Designing a nanobody against a DUF721 domain protein

This site asks a binder to cover exposed leucines and aromatic rings while accommodating the lysines and other polar groups around them. It spans helices and strands of a DUF721 domain-containing protein from unclassified Candidatus Peregrinibacteria. All structures and binding changes here come from computer prediction, with nothing measured.

Target: MPFVPLSTLIPKTAAKYALKETLEASWVVYQCTQILNTDFPQLASSLQVSRYKNKILTIQTQTACVAQEIKLNQANFAKALKQKGIIVNKISLKIGSK

Starting nanobody: EVQLVESGGGLVQAGGFLRLSCELRGSAVSKYIMAWFRQAPGKEREFVAGMDSETVYAEFVKGRFTISRDNAKSTVYLQMSSLKPEDTAIYFCARIDTSTDGGYGGYRPYWGRGTQVTVSS

Predicted structure:
């Protein structure tokens, strides 16, 4: 992509850029949560979508069984996200409730 | 629990103005990224404005809305002007916690109940 001057299209400070990135990530986490509640309603209480950064989506699960269930359905989940314009290169599964 | 109480919604004529308020109970708004989202019937929830020490706006805002905060009142505002019928939606306040209470709390929004804004032609 050709270089575009920062003053015309991108926030003028690093702090504005970081804020924008965090807000976009938070919206992604919300959308992922909605998809999981819709497509996997019996797992919703046993997991929490916690983070999206660098196209890595982090999901915290209470047990390895819940993590395995998400892993088995990963392609369908990624497809649903892509239909909303959300690109996920990796789903990181963290076992343990916080 | 996180408690966000939105207010200030209502019915207004096109071209009018409203100020929405969002009180964060139990903590200071300066500690978090605070944001406004909106959701029209049958549509996806969409970003409107957000802030910490900086501010960011969705492109459709085009200078019509201003987000601000009053740290003493633990309140975030959305000043809306030049309102259009397409701005009709439920407006939700969100608190975004980027710190980790146990390592996994970043980016997760905590939502208020929302306040209805209706703009008539």
């Amino acid at each position: 992509m050709p270089f575009v001057p920062l003053s015309t299209l991108i926030p003028k400070t690093a702090a504005k850029y970081a804020l924008k990135e965090t807000l976009e990530a938070s919206w992604v986490v919300y959308q992922c949560t909605q998809i999981l509640n819709t497509d996997f309603p019996q797992l919703a209480s046993s997991l929490q979508v916690s983070r999206y950064k660098n196209k890595i989506l982090t999901i915290q699960t209470q047990t390895a069984c819940v993590a395995q269930e998400i892993k088995l359905n990963q392609a369908n989940f990624a497809k649903a996200l892509k239909q909303k314009g959300i690109i996920v290169n990796k789903i990181s599964l963290k076992i343990g409730s916080k | 629990e996180v408690q966000l109480v939105e207010s200030g919604g209502g019915l207004v004529q096109a071209g009018g103005f409203l100020r929405l308020s969002c009180e964060l109970r139990g903590s200071a708004v300066s500690k978090y990224i605070m944001a406004w989202f909106r959701q029209a019937p049958g549509k996806e929830r969409e970003f409107v404005a957000g802030m910490d020490s900086e501010t960011v706006y969705a492109e459709f805002v085009k200078g019509r809305f201003t987000i601000s905060r009053d740290n003493a009142k633990s309140t975030v505002y959305l000043q809306m002007s030049s309102l259009k019928p397409e701005d009709t939606a439920i407006y939700f306040c969100a608190r975004i916690d980027t710190s980790t209470d146990g390592g996994y709390g970043g980016y997760r929004p905590y939502w208020g109940r929302g306040t209805q804004v209706t703009v008539s032609s």

Numbering is sequential along each chain, not an antibody scheme, and mutations are always in the binder. Initially, its CDR1 and CDR2 lie near target L19, its framework meets target L23, W27 and Y30, and CDR3 reaches the strands. Each mutant is made from the running best and compared with it.

1. With I33Y and Y107K, predicted binding is greatly reduced, and no reliable pose emerges. In CDR1, I33 sits against target L19, T22 and L23, where tyrosine may be too bulky. In CDR3, Y107 covers target T22, A25 and R51, so lysine could bring like charges together.

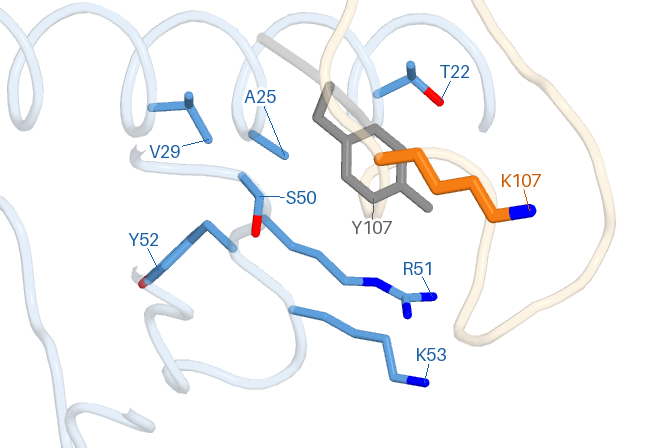
Y107K near target T22, A25 and R51, with the old side chain gray, the new one orange and target residues blue. These views use one predicted model apiece and draw its polar contacts as dashes; the description keeps to bonds found in a majority of the models.

2. D52L with Y104V is predicted to be very harmful. CDR2's D52 touches target L19, and CDR3's Y104 lies against target Q60, K94 and K98. Leucine looks a reasonable partner for L19, while valine shortens the reach to the lysines, but without a dependable pose the cause stays open.

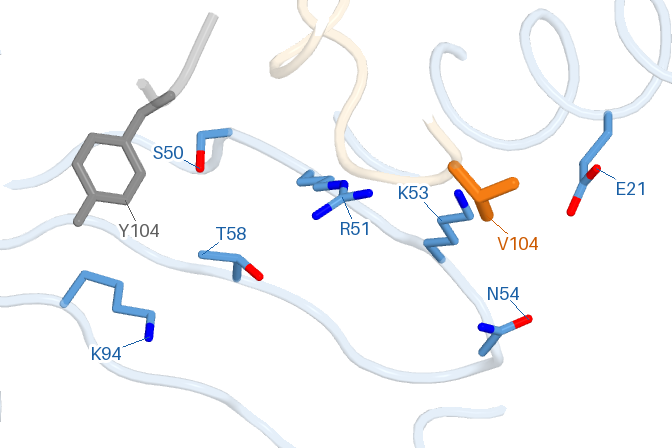
Y104V near target S50, T58 and K94, laid onto the earlier design's pose.

3. G50Y, Y104I and G106N together reduce predicted binding sharply, leaving the placement uncertain. Binder G50 grazes target L19 and L23, and G106 grazes target S50. Adding side chains there could crowd the interface, though the loss of Y104's ring may also matter.

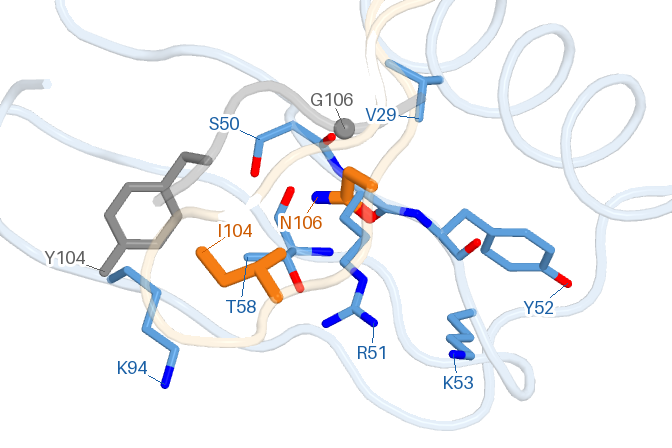
Y104I and G106N near target S50, R51 and K94, laid onto the earlier design's pose.

4. For M51Y, D52L and Y104D, predicted binding is again much reduced. The first two alter neighbouring CDR2 residues beside target L19, which M51 only brushes. Aspartate at 104 might suit the target's lysines, but no convincing complex forms to test that idea.

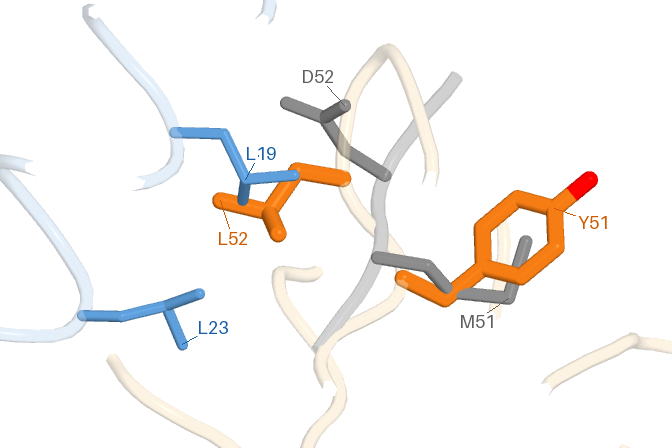
D52L and M51Y near target L19 and L23, laid onto the earlier design's pose.

5. I33V with Y107N improves predicted binding and becomes the running best. Valine keeps isoleucine's contacts with target L19, T22 and L23. N107 retains the hydrogen bond to target S26 and adds bonds to the backbone of target S50 and Y52, suggesting that a small polar residue fits this strand edge. Binder T98 now meets target T22, and binder V56 reaches target L23. Neither mutation is tested alone.

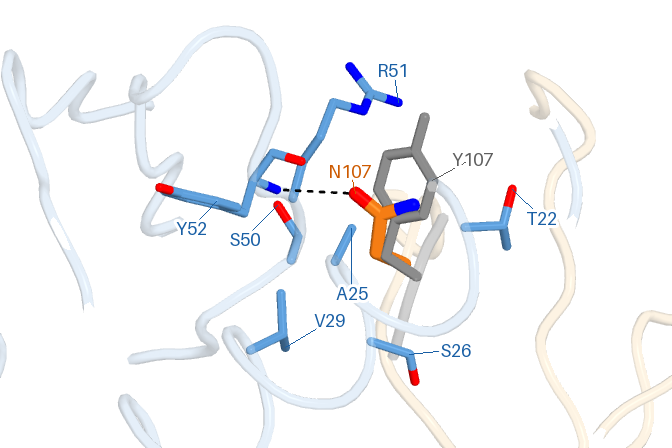
Y107N among target S26, S50, R51 and Y52.

6. T100D, G103M and R108I, all in CDR3, are predicted to be helpful and are carried forward. I108 trades arginine's hydrogen bond to target Q48 for packing against Q48 and S50. M103 just reaches target R51, and D100, like the threonine before it, has no lasting contact. The more negative net charge may suit this basic surface.

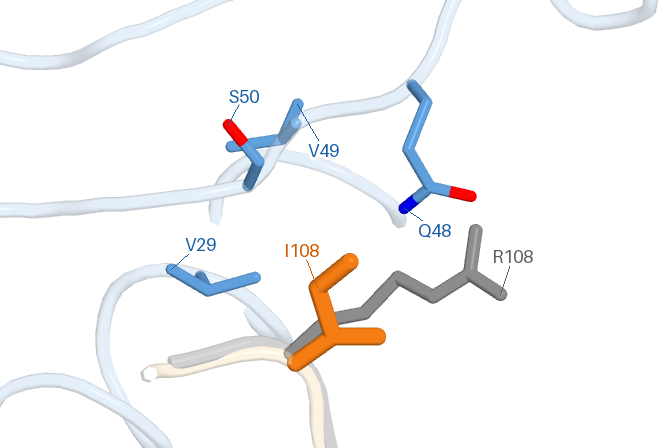
R108I beside target V29, Q48 and S50.

7. Predicted binding is reduced by D52G, M103S and Y104V. G52 keeps little of aspartate's contact with target L19, V104 loses target K94, and both S103 and V104 merely skim target Q60. Binder V56 also leaves target L23. A new backbone hydrogen bond from binder G106 to target S50 apparently cannot offset the lost packing.

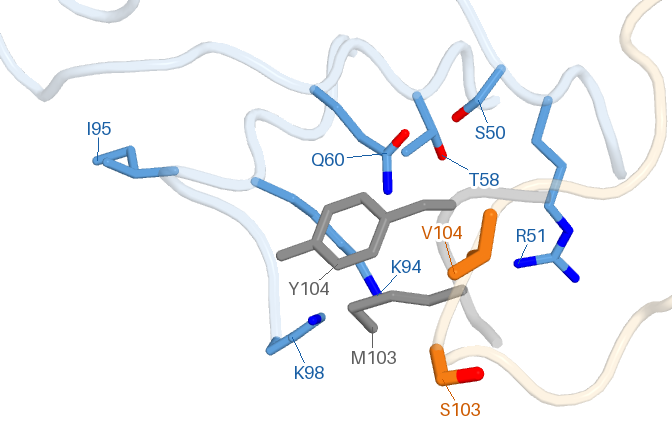
Y104V and M103S near target R51, Q60 and K94.

8. V29I with N107V is predicted to be harmful. Binder position 29, in CDR1, makes no steady contact either way. V107 preserves the main-chain hydrogen bonds to target S26 and S50 but loses the R51 contact and the bond to Y52's backbone. Valine has no amide to offer, which plausibly explains the drop.

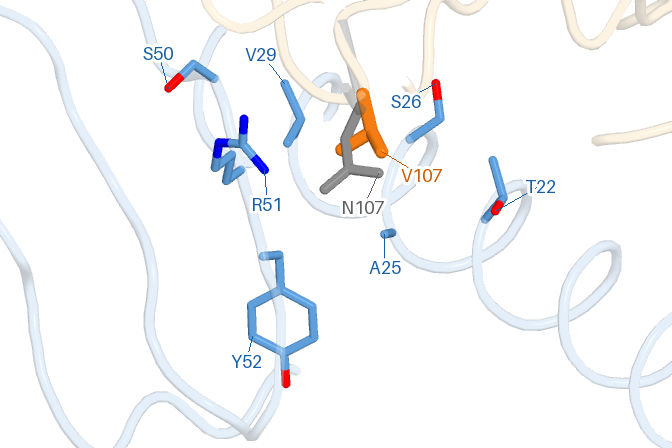
N107V near target S26, S50, R51 and Y52.

9. E54K and P109T greatly reduce predicted binding, and the model cannot settle on a pose. CDR2's E54 rests against target A15 and K16, so reversing its charge may cause repulsion. Threonine also replaces a rigid proline that touches target V29.

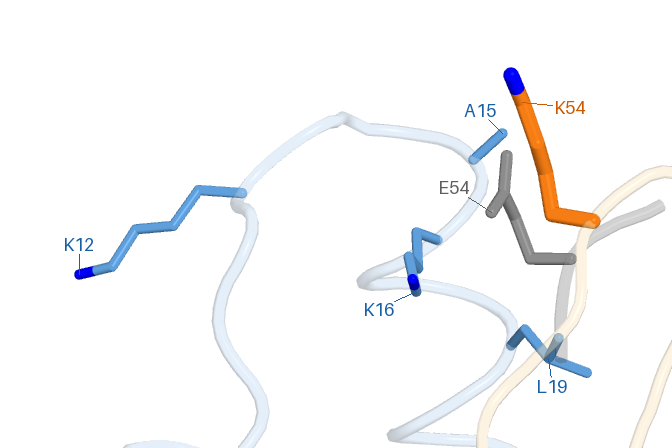
E54K near target K12, A15 and K16.

10. The combination of G50W, Y104D and N107F is predicted to be very harmful, with no trustworthy pose. Tryptophan may not fit where glycine skims target L19 and L23. Phenylalanine cannot make asparagine's side-chain hydrogen bonds at the strand edge, and the ring against target K94 is gone too.

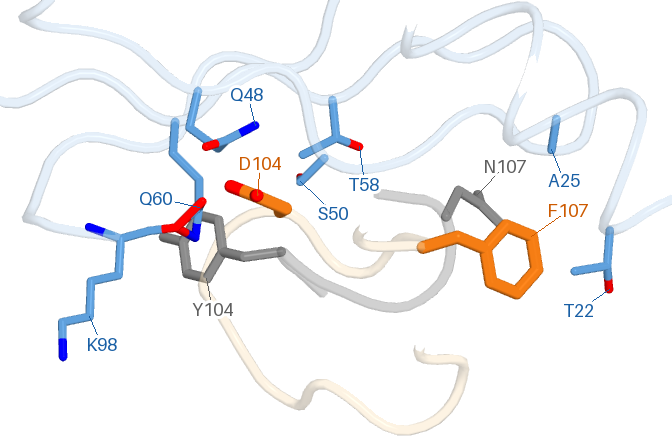
N107F and Y104D near target A25, S50 and Q60, laid onto the earlier design's pose.

11. With Y104N, G106P and P109E, predicted binding is improved, giving a new running best. N104 exchanges packing against target K94 for a hydrogen bond to Q60. P106 covers target T22 and A25, taking up contacts that binder V33 and N107 lose, and may stiffen the loop. E109 gives up target V29. Elsewhere, binder D100 meets target R51, M103's backbone bonds to target S50, and framework R45 shifts its packing from target Y30 to W27. The credit belongs to the set.

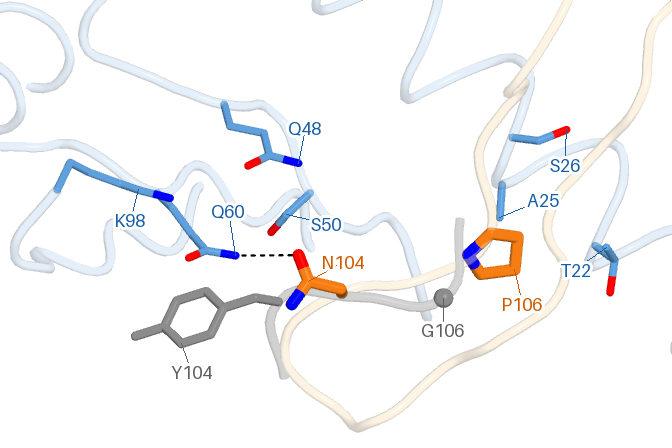
Y104N and G106P near target T22, A25 and Q60.

12. E54Y, P106V and I108V reduce predicted binding substantially, and the pose shifts. Y54 still touches target K12, A15 and K16, but without a complementary charge. V106 moves from target T22 and A25 to T33, while V108 loses isoleucine's contacts, by now target S26, W27 and Y30. Binder E44 switches its salt bridge from target K84 to K55, and binder T55 loses its hydrogen bond to target K16.

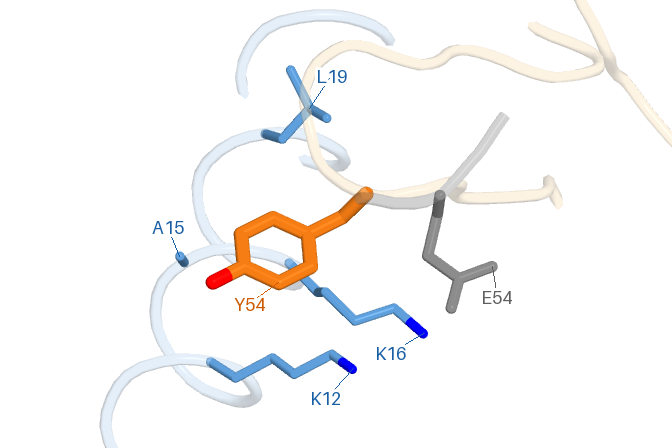
E54Y beside target K12, A15 and K16.

13. I96L, G102S and P106Q are predicted to be strongly harmful, and the docking becomes uncertain. These CDR3 positions lie by target S26, R51 and the T22/A25 patch, respectively. Glutamine replaces proline's compact ring with a flexible polar chain, and serine may restrict a turn that glycine allows.

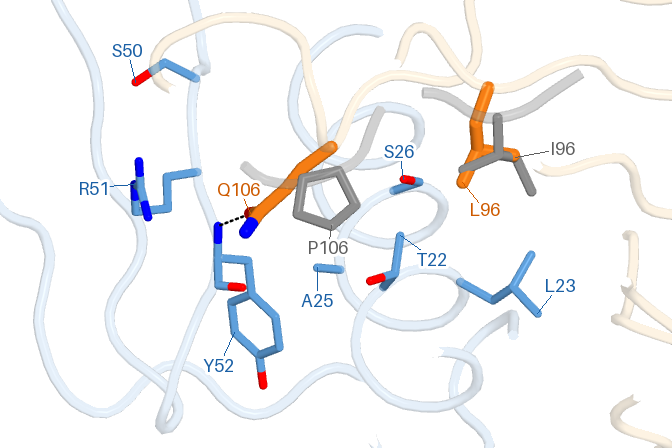
P106Q and I96L near target T22, A25 and S26.

14. After D52M, I96M and G102T, predicted binding is far lower, with no credible pose. Methionine is longer and more flexible than either the aspartate against target L19 or the isoleucine against target S26. Threonine adds branching beside target R51. The contacts do not single out a cause.

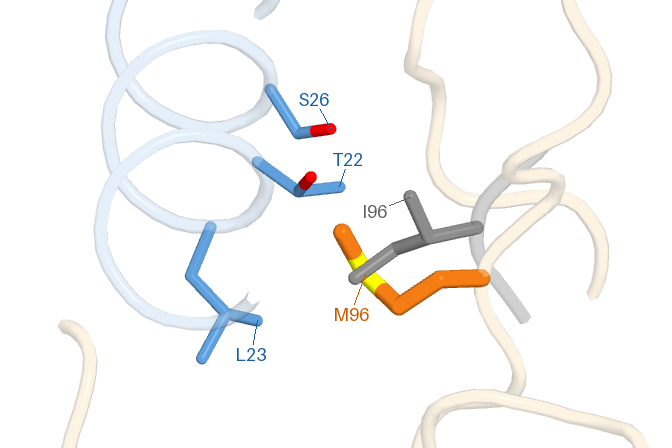
I96M near target T22, L23 and S26.

15. T55W, D100Q and I108Q bring a large reduction in predicted binding and no well-defined complex. Glutamine at 100 cannot keep the salt bridge to target R51, and at 108 it puts a polar group by target W27 and Y30. Tryptophan may disturb the backbone hydrogen bond from position 55 to target K16.

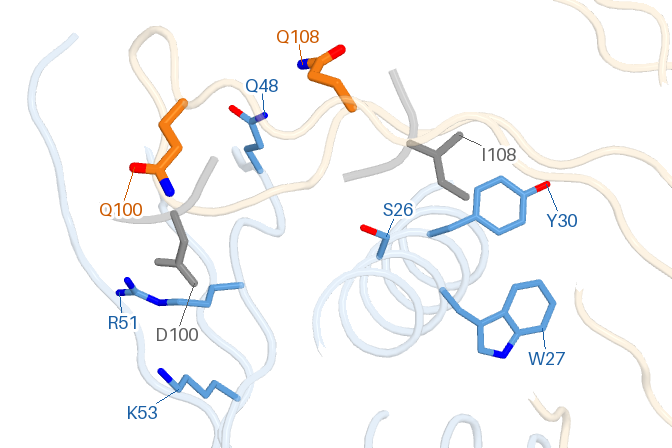
I108Q and D100Q near target W27, Y30 and R51.

16. V33S, D52Y and I96L are predicted to be very harmful, and the nanobody docks differently. S33 loses valine's contacts with target L19 and L23. Y52 leaves target L19 for W27, Y30 and a hydrogen bond to S26, while L96 moves from target S26 to L23. The new contacts apparently do not make up for the original hydrophobic fit.

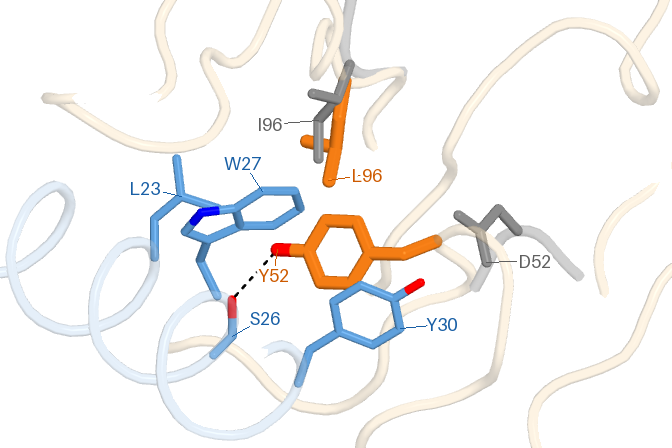
D52Y and I96L near target L23, S26, W27 and Y30, with the old binder laid onto the mutant's pose.

17. With V56A, I96N and D100A, predicted binding is greatly reduced and the pose unresolved. Alanine offers less surface than CDR2's V56 does to target L19, K20 and L23. Asparagine makes the contact with target S26 more polar, and A100 cannot form the salt bridge to target R51.

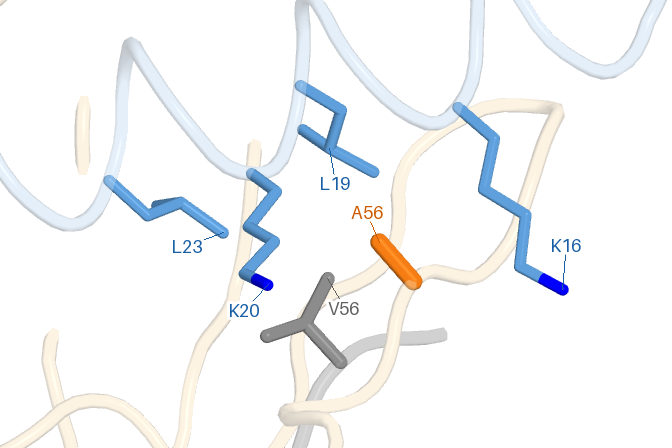
V56A near target L19, K20 and L23.

The overall best is mutant 11, carrying I33V, T100D, G103M, Y104N, G106P, Y107N, R108I and P109E. Its predicted binding is much improved over the start, and its interface is modelled with confidence.

Final nanobody: EVQLVESGGGLVQAGGFLRLSCELRGSAVSKYVMAWFRQAPGKEREFVAGMDSETVYAEFVKGRFTISRDNAKSTVYLQMSSLKPEDTAIYFCARIDTSDDGMNGPNIEYWGRGTQVTVSS

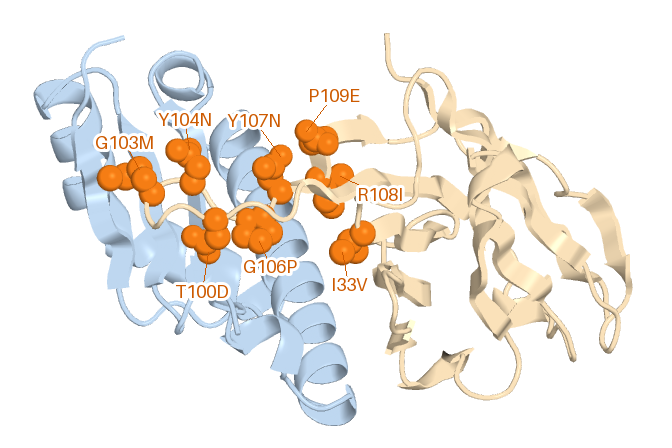
The final complex, with the target pale blue, the binder pale orange and side chains that differ from the start as orange spheres.

What does this target want? Every mutant combines changes, so single-position preferences are inferences. Along the helical face, the predictions favor compact hydrophobic side chains: binder V33 and V56 on target L19 and L23, P106 on T22 and A25, I96 on S26, and I108 on W27 and Y30. Framework F47 adds cover for target L23, as F37 and W111 do for W27.

Around that core, they favor acids facing basic residues: binder E44 with target K84, E54 near K12 and K16, and D100 with R51. At the strands, they favor hydrogen bonds, from binder N104 to target Q60 and from the backbone of binder M103 and G105 to target S50. N107 arrives with an improvement, though it is not among the final design's main contacts.

The predictions argue against aromatic bulk at binder position 50, replacing D52, I96 or G102 with the residues tried, and removing the acids at 54 and 100. Every mutant that does any of these is predicted to bind less well.